Tuning a minibinder against a bacterial S4 domain protein

How does a small helical protein grip a surface crowded with charge? The site on this target, a bacterial RNA-binding S4 domain-containing protein, mixes lysines and arginines with acidic groups and a few hydrophobic side chains, all of which a binder must accommodate. Every structure and outcome here is computed, and none is an experimental measurement.

Target sequence: MRLDQFLQKTGIVKRRSLAKEICDRGQVEIGGRSAKAAHEVSPKDILKVKFHDRRCTYTVLGIPQGNVKKEDRVKYAQLTSEERFHEE

Starting binder, 89 residues: HFEERARREIRRLKRLFHRISEEFYEEGERMSKRELEALLRRLRRVKAAAQRLRHALRHAPKELRKKADNLVLKMKILDDAIDDKIDDK

Computed backbone of the complex, before any changes:
């Protein structure tokens, strides 16, 4: 599954177009490297997502095979840390 | 002088954005749909101003262009989050 699709299906980012933009702008890292929107996500990947004034780390628990209900999102991505910070 | 005014405007928009961001993260779970919609309207006014500034800076030095561009991206991210919360209500 593409990274941008995974972010959208798990609700980390609501809009697919924004998910694509943040990936292509280097705001998502896997294994310490920026990952592009088309990157294939695998179970056990560690996603570091840089939001406006925080960085969130997610562990990929599984890959959805279809639509994901809101209550089921935690089955596929688990927020493991959240760091608040000030940016310029 | 143009660059100084641009930097001041970036700081002003950052403060407005930060206030909206704090309101959302501190109180968003307790906000009604109507309150969240009002917060989103406030954000979109600030975002529109940031987008106009980014356009005005399109020929400015790279540092200033990047600052404005990053600010707009952060506002898009918060817009997405508030809109998602509204869907929950």
């Amino acid at each position: 599954m593409r990274l941008d699709q995974f972010l959208q299906k798990t609700g980390i980012v609501k809009r697919r177009s924004l998910a694509k933009e943040i990936c292509d702008r280097g705001q998502v890292e896997i294994g310490g490297r920026s990952a592009k929107a088309a990157h294939e996500v695998s179970p056990k990947d560690i996603l570091k997502v840089k939001f406006h004034d925080r960085r969130c780390t997610y562990t990929v628990l599984g890959i959805p095979q279809g639509n994901v209900k809101k209550e089921d999102r935690v089955k596929y991505a688990q927020l493991t840390s959240e760091e608040r910070f000030h940016e310029e | 002088h143009f660059e100084e005014r641009a930097r001041r405007e970036i700081r002003r928009l950052k403060r407005l954005f930060h206030r909206i961001s704090e309101e959302f993260y501190e109180e968003g779970e307790r906000m009604s749909k109507r309150e969240l919609e009002a917060l989103l309207r406030r954000l979109r006014r600030v975002k529109a101003a940031a987008q106009r500034l980014r356009h005005a800076l399109r020929h400015a030095p790279k540092e200033l262009r990047k600052k404005a561009d990053n600010l707009v991206l952060k506002m898009k991210i918060l817009d997405d989050a508030i809109d998602d919360k509204i869907d929950d209500k």

Each mutant is compared with the parent, the best design up to that point.

Does D80P make the binder weaker? Result: yes, far weaker in the prediction. In the parent, D80 sits in helix 3, hydrogen-bonds to the backbone of target K14 and R15, forms a salt bridge with R15 and rests against K14 and L18. The mutant cannot be placed reliably. Proline lacks the carboxylate and may also distort the helix.

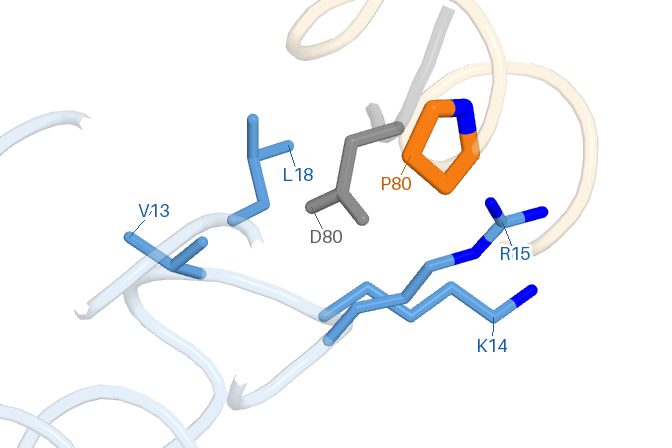
D80P near target V13, K14, R15 and L18, with the old side chain gray, the new one orange and target residues blue. In every panel, a dashed line is a polar contact in that particular model; the description keeps to bonds found in a majority of the models.

Does K76Y help or harm binding? Result: it harms predicted binding greatly. The parent's K76, in helix 3, pairs with target E21. The mutant has no dependable modelled position, so lost charge and added bulk are both possible causes.

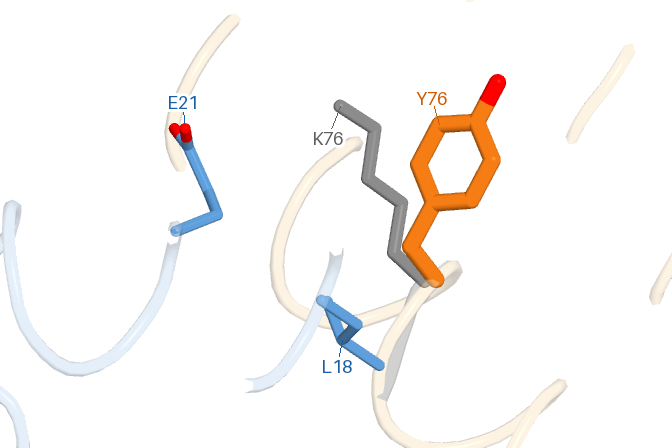
K76Y with target L18 and E21.

Would L73F disrupt binding? Result: no, it greatly enhances predicted binding. Leucine at this helix 3 position lies against target E21, R25 and Q27; phenylalanine keeps these neighbors and reaches I22 too. The larger ring probably fills the space better, although binder I77 loses touch with target I22 and binder N70 loses its hydrogen bond to target R25. This mutant becomes the parent.

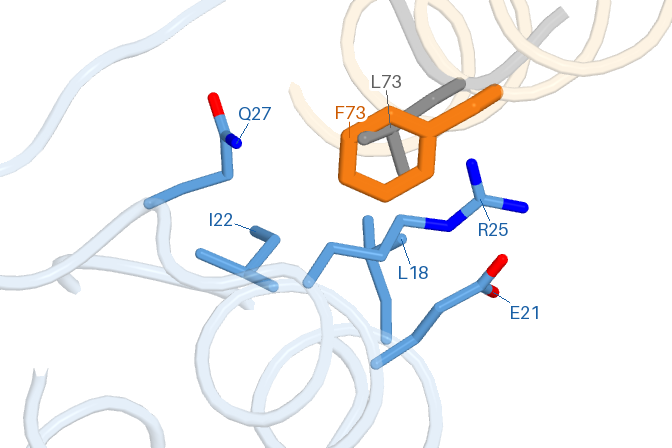
L73F with target L18, E21, I22, R25 and Q27.

With D80E, would the complex be more or less stable? Result: less stable, as modelled. Glutamate still hydrogen-bonds to the backbone of target K14 and R15, but the salt bridge to R15 disappears, as do those from binder D79 and D83. The extra methylene seems to spoil the local geometry despite the unchanged charge.

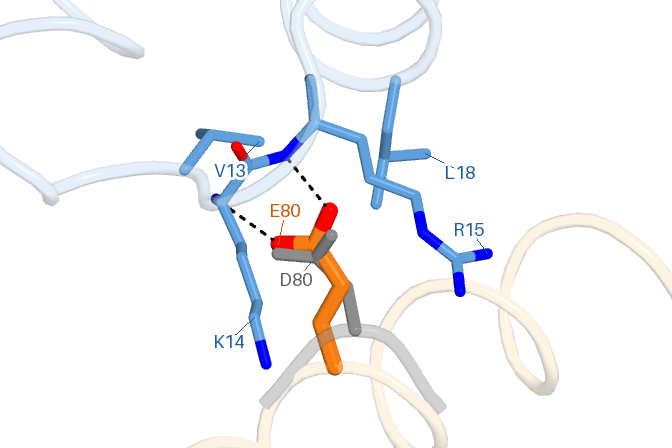
D80E with target V13, K14, R15 and L18.

Might I77R weaken the binder? Result: yes, it is predicted to be much weaker. Isoleucine in helix 3 touches target F51. Arginine keeps that contact, reaches target I22 and hydrogen-bonds to Q27 and the K50 backbone. These additions probably cannot repay the cost of putting a charge among hydrophobic groups.

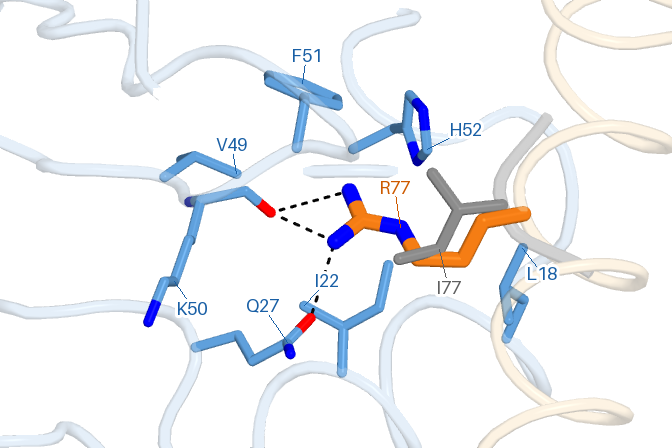
I77R with target I22, Q27, K50, F51 and their neighbors.

Put plainly, does E22D help or harm? Result: neither, according to the prediction. Both acids form a salt bridge from helix 1 to target R84, so this position appears to tolerate either length. The parent keeps E22.

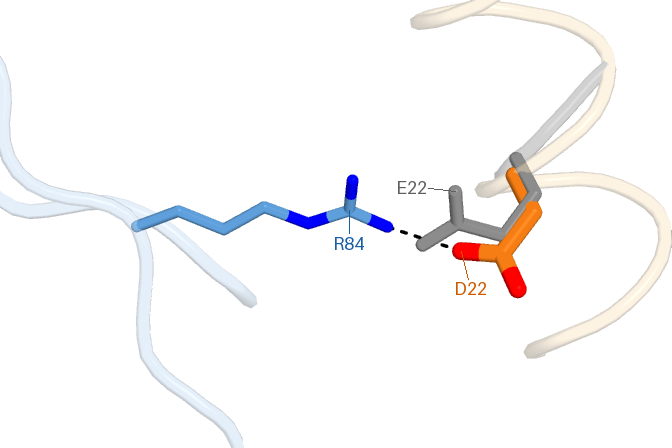
E22D with target R84.

Would D80Q disrupt binding? Result: yes, predicted binding suffers badly. Glutamine hydrogen-bonds to the backbone of target I12 and K14 instead of K14 and R15. Being neutral, it cannot form the salt bridge to target R15, and binder D79 and D83 lose theirs too. Changing both length and charge seems costlier than changing length alone.

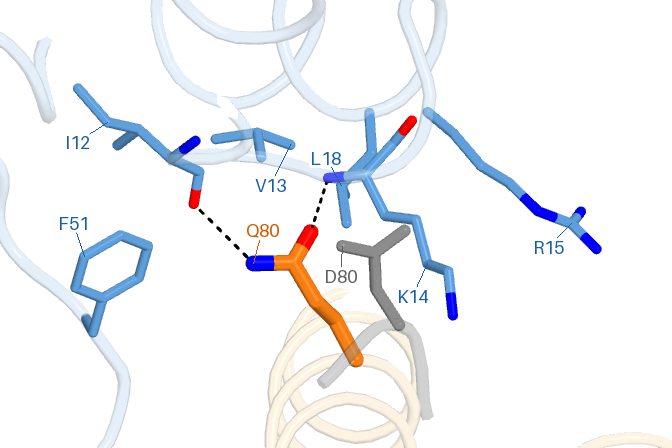
D80Q with target I12, V13, K14, R15, L18 and F51.

If K74E goes in, is the complex more or less stable? Result: it is predicted to be less stable. Lysine in helix 3 leans on target H52 and pairs with target E87. Glutamate gains a hydrogen bond to H52 but gives up that pairing, while binder S21 loses its bond to H52 and binder E22 its bridge to target R84. The trade appears unfavorable.

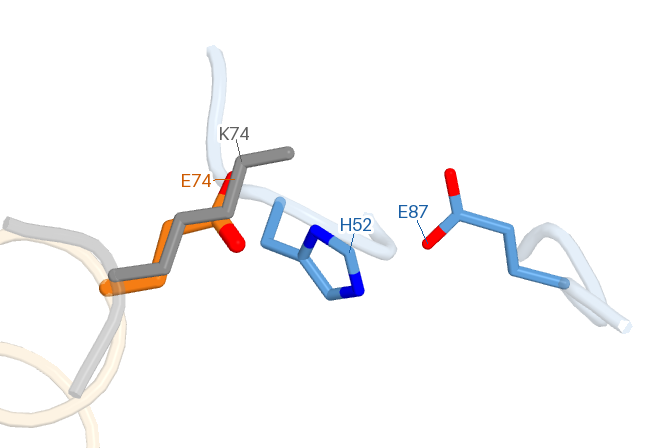
K74E with target H52 and E87.

Does Y25E make for a weaker binder? Result: not weaker but stronger, in the prediction. Tyrosine in helix 1 rests against target R54 and R84, whereas glutamate forms salt bridges with both. That attraction apparently outweighs repulsion from nearby target D53. Binder I77 also gains contact with target H52. The parent now carries L73F and Y25E.

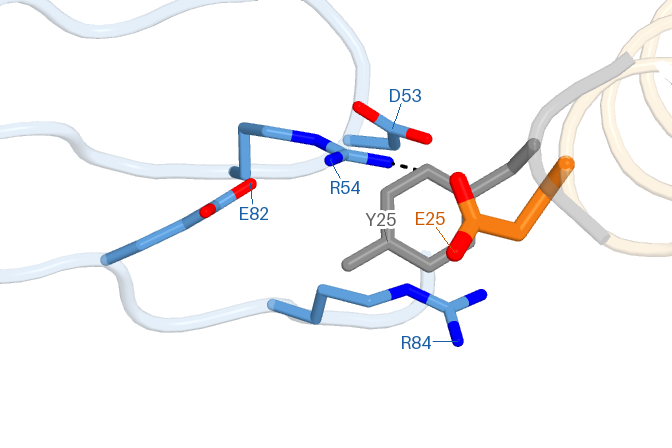
Y25E with target D53, R54, E82 and R84.

Is D80S a help or a harm? Result: a large harm to computed binding. Serine only grazes target K14 and L18, making neither aspartate's backbone hydrogen bonds nor its salt bridge, and binder D83 also loses its pairing with target R15. A short, neutral side chain seems unable to hold this loop.

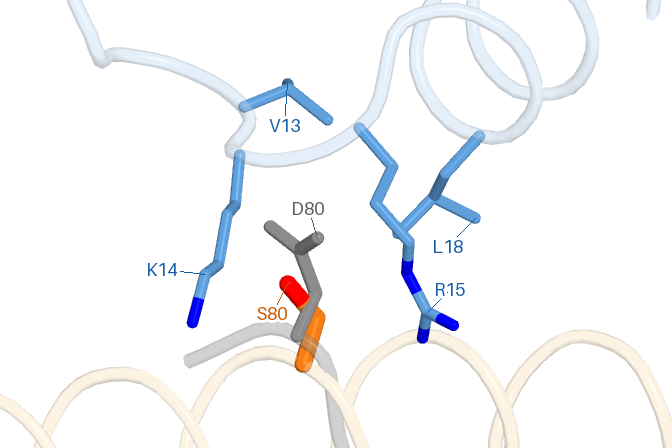
D80S with target V13, K14, R15 and L18.

Would D88Y disturb binding? Result: no, predicted binding looks about the same. Near the end of helix 3, aspartate pairs with target K70. Tyrosine instead lies against K70 and hydrogen-bonds to target R73, while binder D87 gains a backbone hydrogen bond with K70. The exchange seems even, and the parent keeps D88.

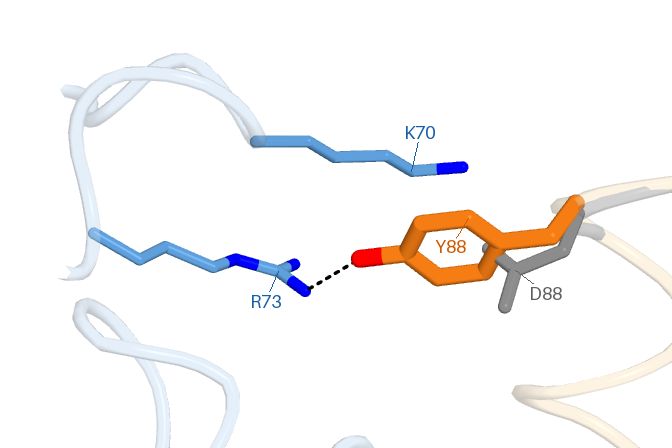
D88Y with target K70 and R73.

If D80E goes into the parent that now has E25, is the complex more or less stable? Result: far less stable, as modelled. Again glutamate keeps the backbone hydrogen bonds but misses the salt bridge to target R15, and binder D79 loses its own. Binder E25 also loses its pairing with target R54, which may explain the larger penalty in this background.

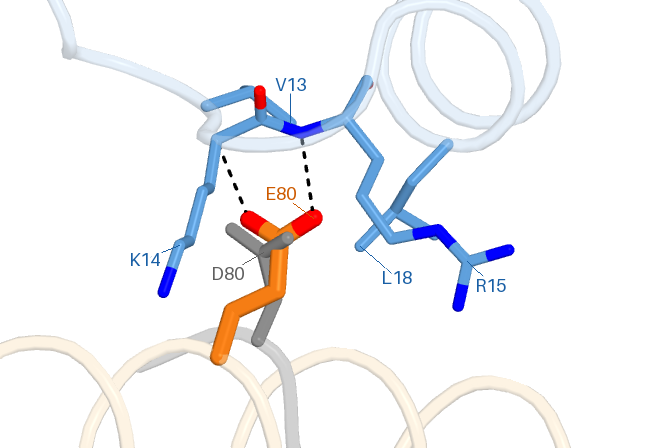
D80E in the E25 parent, with target V13, K14, R15 and L18.

Could D88W weaken the binder? Result: not weaker, just about equivalent in the prediction. Tryptophan replaces the salt bridge with a contact against target K70, and binder D87 again gains a backbone hydrogen bond there. As with tyrosine, a ring appears to serve as well as a charge, so D88 stays.

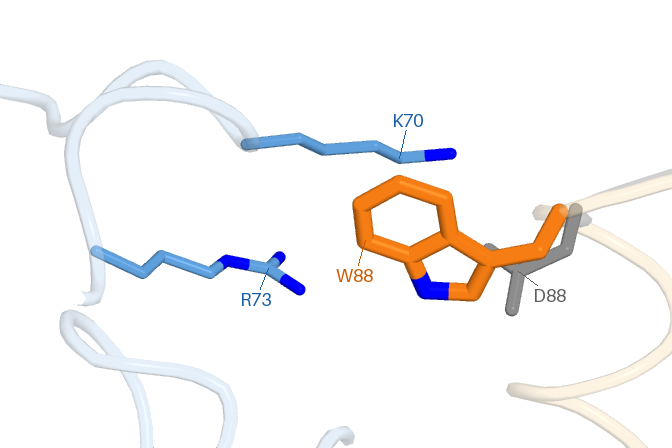
D88W with target K70 and R73.

Does D69S help or harm? Result: neither, really, in the model. The salt bridge from this helix 3 position to target R25 becomes a hydrogen bond, and binder N70 adds one to the same arginine. Neutral polar partners may be enough here. The parent retains D69.

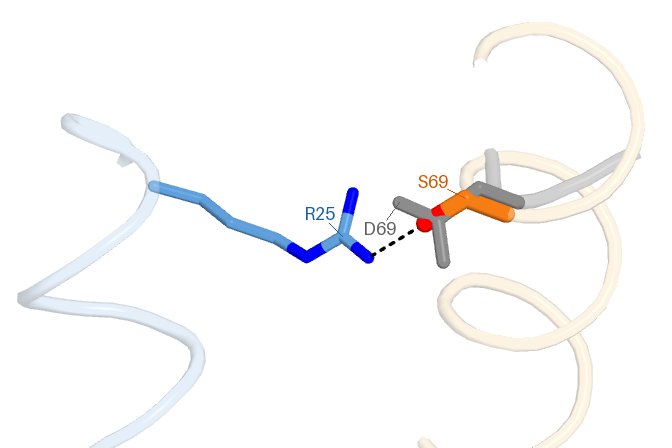
D69S with target R25.

Would L78T disrupt binding? Result: yes, predicted binding is weaker. Leucine in helix 3 sits against target H52, which the smaller threonine scarcely reaches. Binder F17 and S21 lose their contacts with H52 as well, suggesting that leucine helps seat the histidine between the binder's helices.

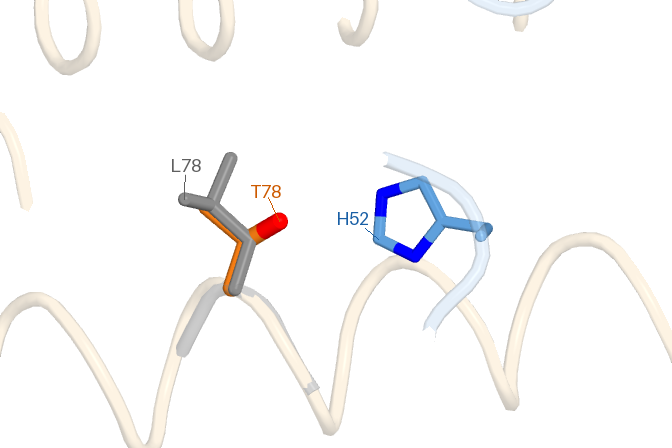
L78T with target H52.

With F73K, would the complex be more or less stable? Result: it is predicted to be far less stable. The parent's ring nestles against target E21, I22, R25 and Q27, while the lysine mutant has no trustworthy placement. Lysine might seem a match for target E21, but it would also put a charge beside I22 and R25. The order of phenylalanine, leucine, then lysine suggests a preference for hydrophobic bulk.

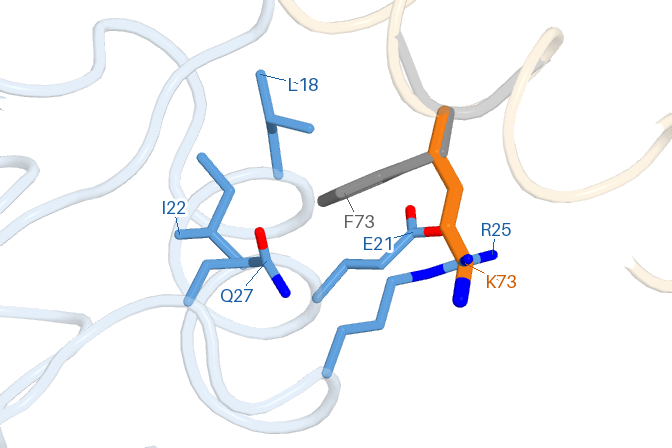
F73K laid onto the parent's pose, with target L18, E21, I22, R25 and Q27.

The best design overall carries L73F and Y25E. It is predicted to bind far better than the starting binder, with a confidently modelled interface.

Final binder: HFEERARREIRRLKRLFHRISEEFEEEGERMSKRELEALLRRLRRVKAAAQRLRHALRHAPKELRKKADNLVFKMKILDDAIDDKIDDK

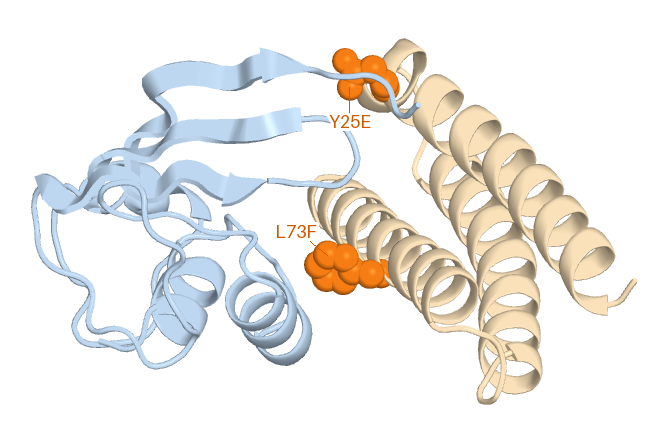
The final complex, with the target pale blue, the binder pale orange and side chains that differ from the start as orange spheres.

What, then, does this target want? The predictions favor a helix 3 that combines hydrophobic contact with precisely placed charge. Binder position 73 does best with phenylalanine, against target I22 and its neighbors, while binder I77 and L78 supply nonpolar surface for target F51 and H52. Binder position 80 favors aspartate over every replacement tried, apparently because its length and charge let it engage both the target's K14–R15 backbone and the R15 side chain.

Around these, the predictions favor lysines at binder positions 74 and 76, facing target E87 and E21, and glutamate at binder position 25, facing target R54 and R84. There is more freedom elsewhere in the binder: position 22 accepts either acid, 69 accepts serine and 88 accepts tyrosine or tryptophan. The changes to avoid, on this computed evidence, are a positive charge at 73 or 77, threonine at 78, an acid at 74, tyrosine at 76 and any of the tested substitutes for D80, even glutamate.